The target is the RNA chaperone Hfq from Bacillus: MFLKFDAILQYLDHCKMPCKFILQNGKTLSGIIDGRDPYMIYVQTDDKTHCVFKGSIIDLIPAEKLDLKEINSTTSKWEKSKEAKRQHV

The starting antibody Fv, numbered sequentially along each chain: VH: QVQLQQSGPRLVRPSQTLSLTCAISGDSISTTSNRWSWIRQSPSRGLEWLGRTYYSSSWKNDYAVSVKSRITVNPDTSRNQFTLQLNSVTPEDTALYYCARNRISNLGLKIWGQGTLVTVSS VL: QSALTQPASVSGSPGQSITISCTGTSSNVTRRNYVSWYQQHPDKAPKVLLYEVSKRASGVSSRFSGSKSGNTASLTISGLQAEDQADYHCSSYVVRRGYVFGGGTKLTVL

This is the structural model for those sequences.
């Protein structure tokens, strides 16, 4: 199965799943994704929200093993719903 | 530092609503890194997580499947407290009830209230 | 009907090491990175000892250690002391379902 990284990020954001983020500079963040844009994820930790470039993430360790089929199915439904709302504007 | 003080009735009649309050000192209920839970403990079932509330872009709730149809956990930002409401109680809901806090980075429940023994009996 | 199975009791002598097991399923132990352990003395609230399988909470002695293999998480207490006599609970965090706990283990120090 081929999955886009953005679909995984969308799923983690929706679920508010605890994750560890290992960054290129060796720094580790522990928190949840609380928002995204095309270039960044916003990681809420205990102390603050970090603005993290997606390209600076070398490893991402979710609280649980991901079900890639479930992620693909679930995120596809969300994208269809967003498209329907956009057509009413 | 952070302390949780529980209050509420200790005797509830069957079919009524169990209502408990957890007052927070040393931190704000609205701090986005906090997670505010209710847990109960009985000899027959041990520790049982019931649900939580927290603020992340909006107020969120997560509830255990076993009580989801009967439970509500509400924040009260003006009083810096949160409440447990459990509807339609039976004697099986007799337990020692705790409130607890964890933070985003640590799923271990580090801060606990003193506990409230609630008896459901006629 | 605990979601996680622990032995009902374990005993040891001062200075010995003991291990308490917490066995579940793939869905609540093997796949989970966030297993915690709690100590509970009589008439007290639980106190977190370990989180993320093996990380000690602040102020917890290095005598407490944790591991996970397959469907089983383990708490090891080395150098047993009288004050270690308590109930011990394991838990796992399951996204969308919350916390699940083991039935608890009574540790007796002889």
């Amino acid at each position: 199965m081929f999955l886009k990284f953005d679909a995984i990020l969308q799923y983690l954001d929706h679920c508010k799943m605890p994750c560890k983020f290992i960054l290129q500079n060796g720094k580790t963040l522990s928190g949840i994704i609380d928002g995204r844009d095309p270039y960044m994820i916003y990681v809420q930790t205990d102390d603050k929200t970090h603005c993290v470039f997606k390209g600076s993430i070398i490893d991402l360790i979710p609280a649980e093993k991901l079900d890639l089929k479930e992620i693909n199915s679930t995120t596809s439904k969300w994208e269809k719903s967003k498209e329907a709302k956009r057509q009413h504007v | 530092q952070v302390q949780l003080q529980q209050s509420g009735p200790r005797l509830v009649r069957p079919s009524q609503t169990l209502s408990l309050t957890c007052a927070i000192s040393g931190d704000s209920i609205s701090t986005t890194s906090n997670r505010w839970s209710w847990i109960r403990q009985s000899p027959s079932r041990g520790l049982e997580w019931l649900g939580r509330t927290y603020y992340s872009s909006s107020w969120k709730n997560d509830y255990a499947v076993s009580v989801k149809s009967r439970i509500t956990v509400n924040p009260d930002t003006s009083r810096n407290q949160f409440t447990l409401q459990l509807n339609s109680v039976t004697p099986e809901d007799t337990a020692l009830y705790y409130c607890a806090r964890n933070r985003i980075s640590n799923l271990g429940l580090k801060i606990w209230g003193q506990g409230t023994l609630v008896t459901v009996s006629s | 009907q605990s979601a996680l199975t622990q032995p009902a009791s374990v005993s040891g002598s001062p200075g010995q090491s003991i291990t308490i097991s917490c066995t579940g399923t793939s869905s609540n132990v093997t796949r989970r990175n966030y297993v915690s352990w709690y100590q509970q003395h009589p008439d007290k609230a639980p106190k977190v000892l370990l989180y993320e399988v093996s990380k000690r909470a602040s102020g917890v002695s290095s005598r407490f250690s944790g591991s996970k293999s397959g469907n089983t998480a383990s708490l090891t207490i080395s150098g047993l002391q009288a004050e270690d006599q308590a109930d011990y609970h394991c838990s796992s965090y399951v996204v969308r379902r919350g916390y699940v706990f083991g039935g608890g283990t009574k540790l007796t120090v002889l």

Every structure and change in binding here is computed, not measured.

The first variant combines heavy Ser33 to Gln with light Asn33 to Ile, which produces weaker predicted binding. The serine hydrogen-bonds to the target backbone at Asp46, and the asparagine at Pro62 and Ala63. The variant can't be placed reliably, so what becomes of those bonds is unknown. The start remains the working design.

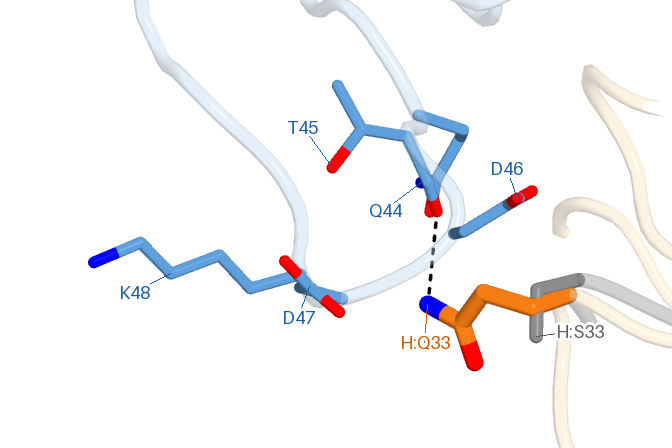
Heavy Ser33 to Gln near target Gln44 and Asp46, with the old side chain gray, the new one orange and target residues blue. Here and below, any dashes link polar atoms that lie close in one sampled model; a bond that most other predictions lack is treated as absent in the text.

Once heavy Thr32 to Gln and light Asn33 to Phe are in the sequence, predicted affinity is about unchanged. Hydrogen bonds to target Gln44, Pro62 and Ala63 go, but the phenylalanine lies against target Ile61 through Ala63. Light Tyr34 also reaches target Pro18, and light Arg96 bonds to target Tyr11. Gains may offset losses, and neither mutation is kept.

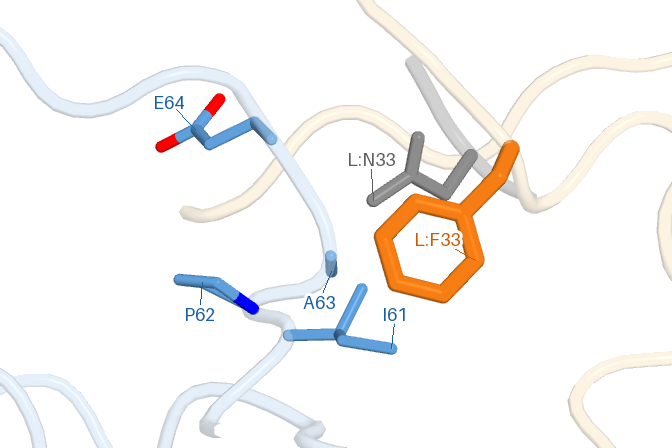
Light Asn33 to Phe beside target Ile61, Pro62 and Ala63.

Between the working design and a variant with heavy Leu107 to Ile and light Asn33 to Ile, neither is predicted to bind better. Either isomer at heavy 107 rests on target Pro18. The light isoleucine gives up the asparagine's hydrogen bonds and only grazes target Pro62 through Lys65. The working design stays.

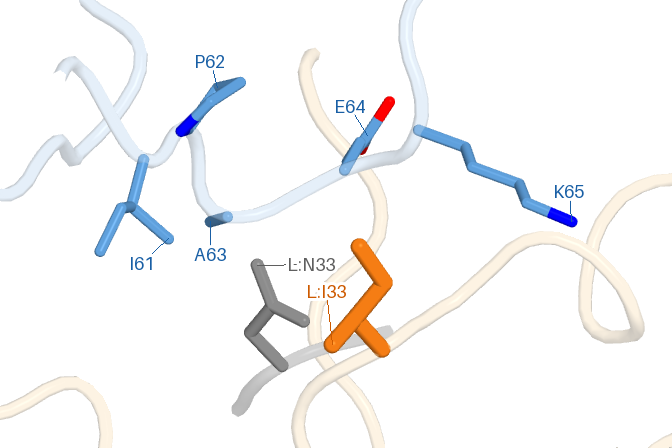
Light Asn33 to Ile alongside target Ile61 through Lys65.

With heavy Ser56 to Leu and light Val94 to Thr included, the binder is expected to outbind the working design. The leucine trades a hydrogen bond to target Asp34 for packing across Lys16, Ile32 and Asp34, where the isoleucine and the lysine's carbon stem plausibly suit a hydrophobic partner. The threonine sits closer against target Glu64, which loses its salt bridge to light Arg32 and its packing with light Val95. Both mutations carry forward, and either could be responsible.

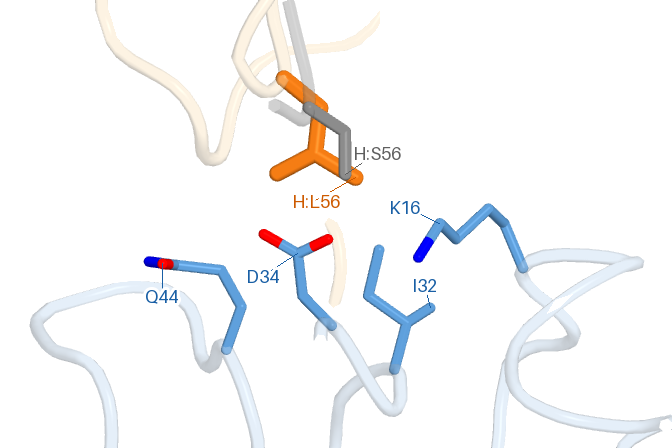
Heavy Ser56 to Leu with target Lys16, Ile32 and Asp34.

Heavy Ser105 to Gln with light Arg31 to Tyr produces far weaker predicted binding. The serine holds target Asp46 through both backbone and hydroxyl, and the arginine pairs backbones with target Lys65. Glutamine may be too long to replace that hydroxyl, but there is no trustworthy structure to check. Both are dropped.

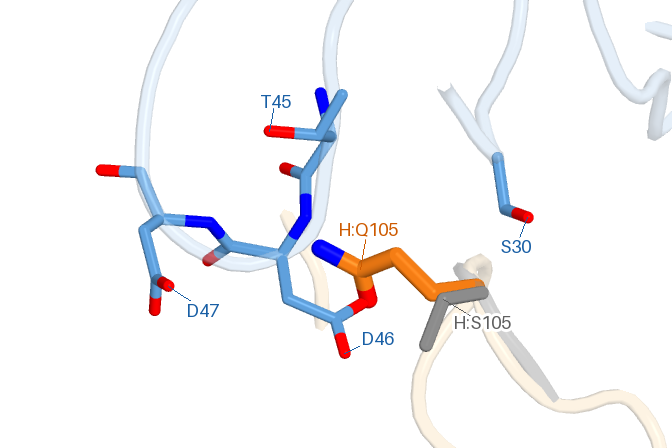
Heavy Ser105 to Gln, laid onto the earlier design's pose, near target Ser30 and Asp46.

Once heavy Leu56 to Asn and heavy Ile104 to Tyr are in, modelled affinity is far lower, so neither stays. The leucine's hydrophobic surface is gone, as is an isoleucine that fits against target Gly31, Ile32 and Gln44 while its backbone bonds to Asp46. Tyrosine might crowd that spot, though the variant's placement is uncertain.

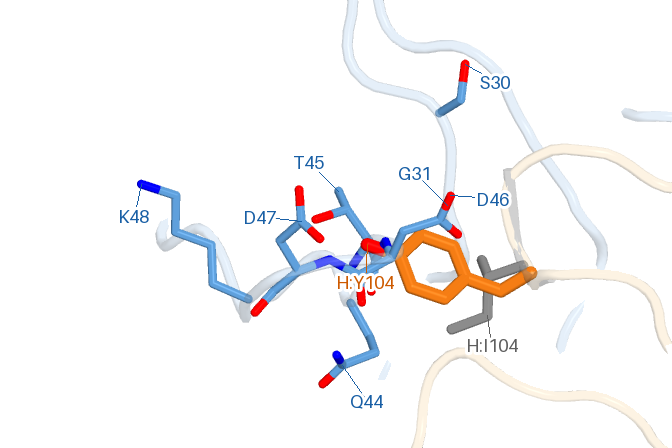
Heavy Ile104 to Tyr, laid onto the earlier design's pose, near target Gly31, Gln44 and Asp46.

Against a variant with heavy Leu56 to Phe and light Arg31 to Gly, the working design is the better predicted binder and stays. The ring keeps the leucine's contacts and adds target Gln44, but heavy Ile104 loses that same residue. Backbone bonds from light 31 and 33 to target Lys65 and Ala63 also disappear, perhaps because glycine loosens the loop.

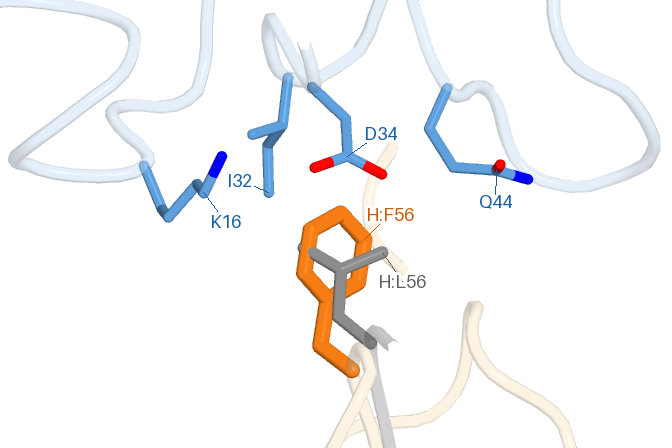
Heavy Leu56 to Phe among target Lys16, Ile32, Asp34 and Gln44.

As long as heavy Thr32 to Ile and light Asn33 to Ile are included, the binder is predicted to beat the working design. The heavy isoleucine presses on target Gln44, which the threonine by now only brushes. The light isoleucine loses the bond to target Pro62, keeps the backbone bond to Ala63 and extends its packing to Glu64 and Lys65. Added nonpolar contact may explain the gain, and both carry forward.

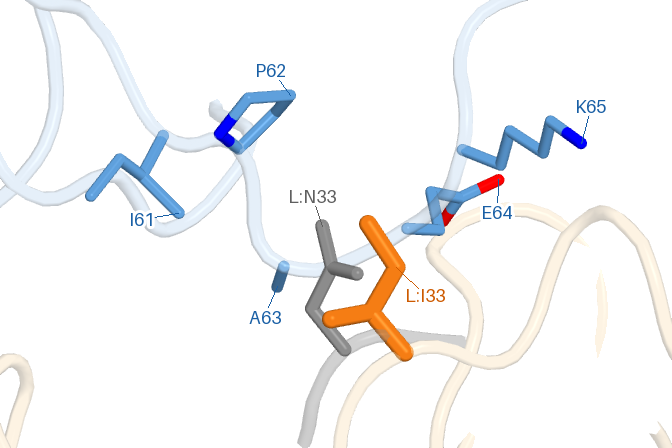
Light Asn33 to Ile next to target Ala63, Glu64 and Lys65.

Combining heavy Leu56 to Phe, heavy Leu107 to Ser and light Ile33 to Phe produces far weaker computed binding. The old side chains meet target Lys16 and Asp34, skim Pro18, and lie along Ala63 through Lys65, respectively. No dependable pose emerges, so contacts can't explain the drop. None is kept.

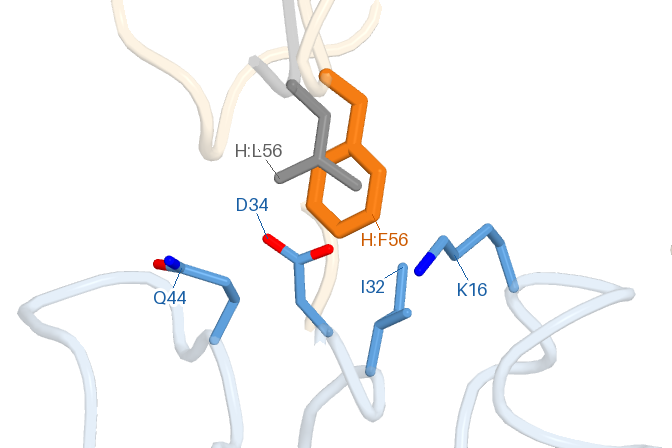
Heavy Leu56 to Phe near target Lys16 and Asp34.

Once heavy Ile32 to Tyr and light Tyr34 to Ile are in, predicted affinity is lower. Yet the new tyrosine retains target Gln44, reaches Lys48 and bonds to the backbones of Thr45 and Lys48, while light 34 still touches target Ala63. The contacts don't account for this result, and the pair is set aside.

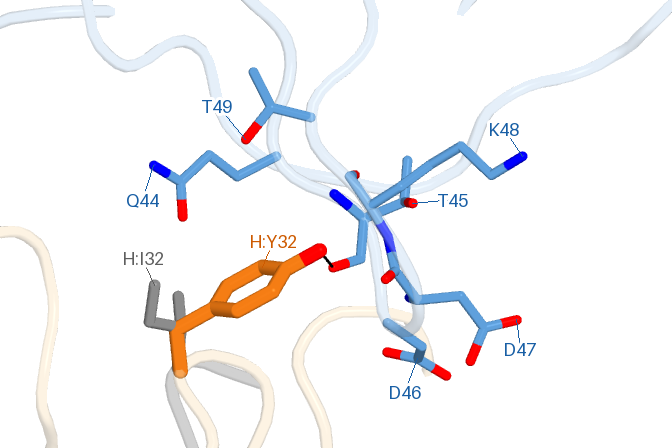
Heavy Ile32 to Tyr with target Gln44, Thr45 and Lys48.

Between the working design and a variant with light Thr30 to Gly, Arg32 to Thr and Ile33 back to Asn, the better predicted binder is the variant. The glycine's backbone bonds to target Lys65, which the old threonine only grazed. Light 32 makes little contact either way, and light 33 sheds packing but keeps its backbone bond. Light Arg31 gains a salt bridge to target Glu64, and light Tyr34 picks up target Pro18. Glycine's flexibility may let the loop settle, though no variant isolates it. This becomes the working design.

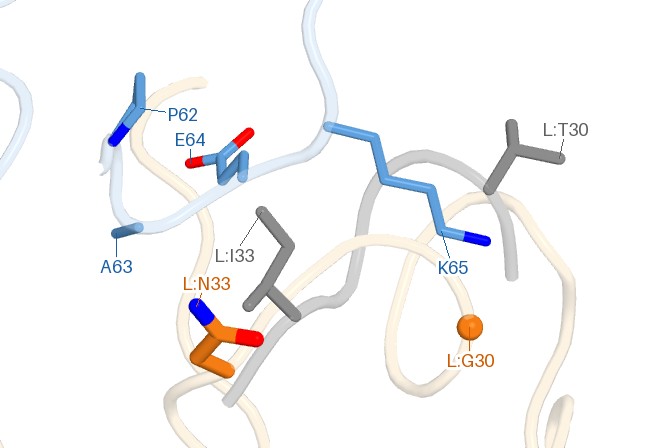
Light Ile33 to Asn and Thr30 to Gly along target Pro62 through Lys65.

With heavy Arg103 to Lys and light Tyr93 to Trp included, the binder is expected to track the working design closely. Lysine loses the arginine's hydrogen bond and most of its contact with target Asp46, while tryptophan covers target Pro18 as tyrosine does. Either that bond matters little or the larger ring compensates. Neither is adopted.

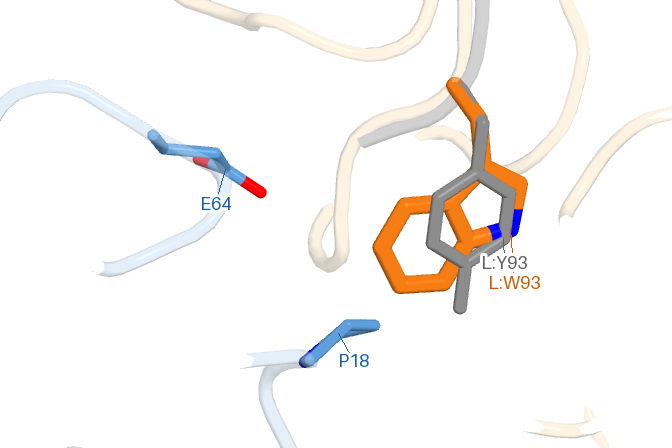
Light Tyr93 to Trp beside target Pro18 and Glu64.

Heavy Leu107 to Ile with light Gly30 to Asn produces far weaker predicted binding. The Fv docks differently, with heavy 107 off target Pro18 and light 30 no longer bonded to target Lys65. The same heavy mutation appeared in a neutral pair earlier, so suspicion falls on losing the glycine, although the background differs. Both are discarded.

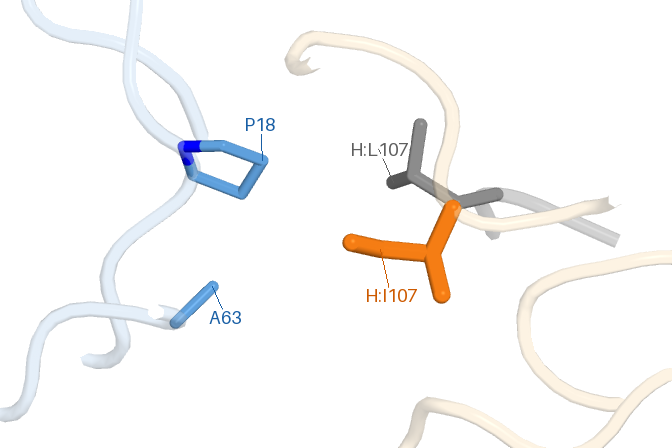
Heavy Leu107 to Ile near target Pro18 and Ala63.

Once heavy Arg103 to Lys and light Arg31 to Gly are in, computed affinity is far lower, and the working design stands. The binder shifts, and neither new residue holds the target. Light Arg31 had paired with target Glu64 and Glu70 and bonded to the Lys65 backbone. Since the lysine was tolerated in another pairing, removing the light chain's charge looks the likelier cause.

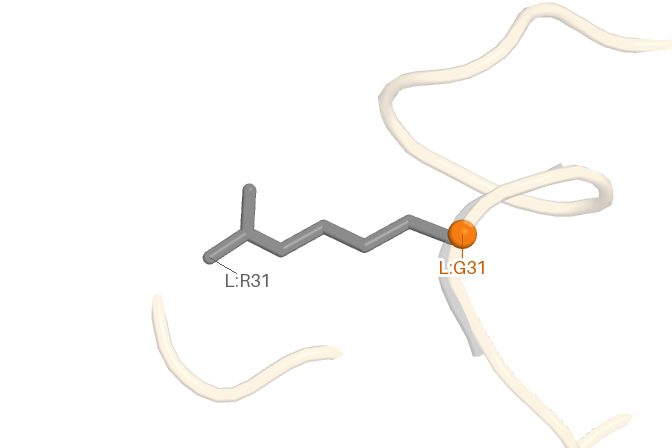
Light Arg31 to Gly, with the old binder laid onto the new pose and no target residue close enough to draw.

Against a variant with heavy Leu56 to Gly and heavy Ser105 to Phe, the working design is by far the better predicted binder and stays. Glycine abandons target Lys16 and Asp34. Phenylalanine reaches target Pro18, Lys20 and Ser30 but holds Asp46 only through its backbone, and light Tyr93 comes off target Pro18. The new packing apparently can't repay those losses.

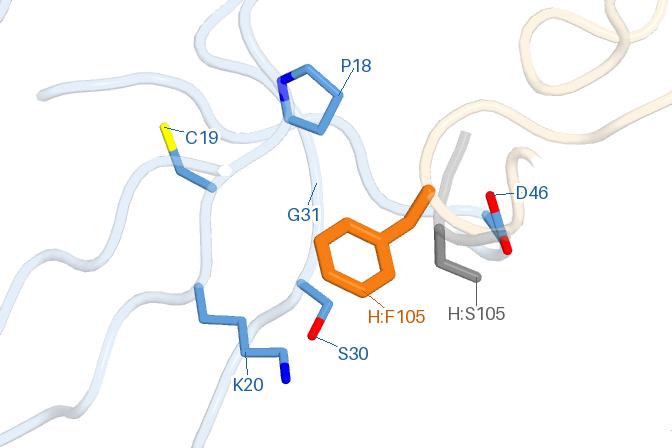
Heavy Ser105 to Phe among target Pro18, Lys20, Ser30 and Asp46.

As long as heavy Leu56 to Tyr and light Gly30 to Ala are included, the binder is predicted to fall far short of the working design. Tyrosine keeps the leucine's contacts and hydrogen-bonds to target Asp34, but heavy Ile104 loses target Gln44. Alanine forfeits the bond to target Lys65, and light Arg31 moves from target Glu64 toward that lysine, plausibly swapping attraction for repulsion. Neither is kept.

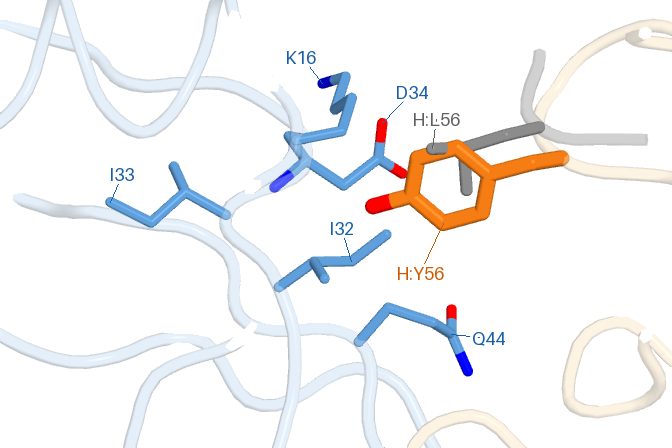
Heavy Leu56 to Tyr with target Lys16, Asp34 and Gln44.

Combining heavy Lys110 to Gly, light Arg31 to Gly and light Asn33 to Ile produces weaker predicted binding, so none carries forward. Heavy 110 has no lasting target contact in either form. Both light positions keep their backbone bonds, and the isoleucine adds packing on target Ala63. However, the salt bridges to target Glu64 and Glu70 vanish, and heavy Leu107 and light Tyr93 leave target Pro18, which probably costs more.

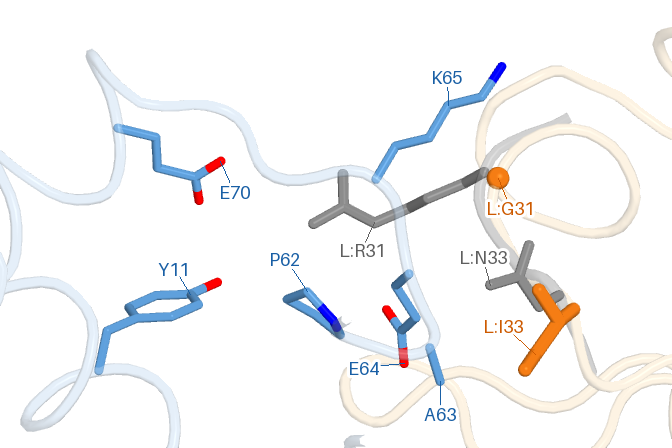
Light Arg31 to Gly and Asn33 to Ile near target Ala63, Glu64, Lys65 and Glu70.

The best design overall carries heavy Thr32 to Ile and Ser56 to Leu, plus light Thr30 to Gly, Arg32 to Thr and Val94 to Thr. It has a confidently modelled interface and is predicted to bind far better than the start: VH: QVQLQQSGPRLVRPSQTLSLTCAISGDSISTISNRWSWIRQSPSRGLEWLGRTYYLSSWKNDYAVSVKSRITVNPDTSRNQFTLQLNSVTPEDTALYYCARNRISNLGLKIWGQGTLVTVSS VL: QSALTQPASVSGSPGQSITISCTGTSSNVGRTNYVSWYQQHPDKAPKVLLYEVSKRASGVSSRFSGSKSGNTASLTISGLQAEDQADYHCSSYTVRRGYVFGGGTKLTVL

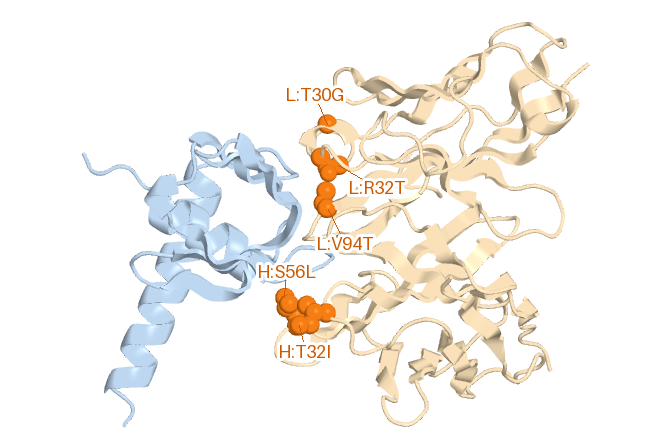
The final complex, with the target pale blue, the binder pale orange and side chains that differ from the start as orange spheres.

On the heavy chain, the predictions favor Ile104 against target Gly31, Ile32 and Gln44, and a small hydroxyl at 105 for target Asp46, which heavy Ser33 and Arg103 also hold. They favor aliphatic side chains at heavy 32, facing target Gln44, and heavy 56, facing target Lys16 and Asp34.

On the light chain, they favor backbone bonds to target Ala63 and Lys65, with glycine at light 30 and arginine at light 31 to meet target Glu64 and Glu70. Light 33 accepts Asn or Ile depending on its neighbours. Target Pro18 is best kept covered by heavy Leu107 and aromatic rings at light 34 and 93.

The mutations to avoid are aromatics, Gly or Asn at heavy 56, bulkier residues at heavy 104 or 105, and replacements for light Gly30 or Arg31. Each was tried alongside other mutations, so these preferences are inferred from combinations.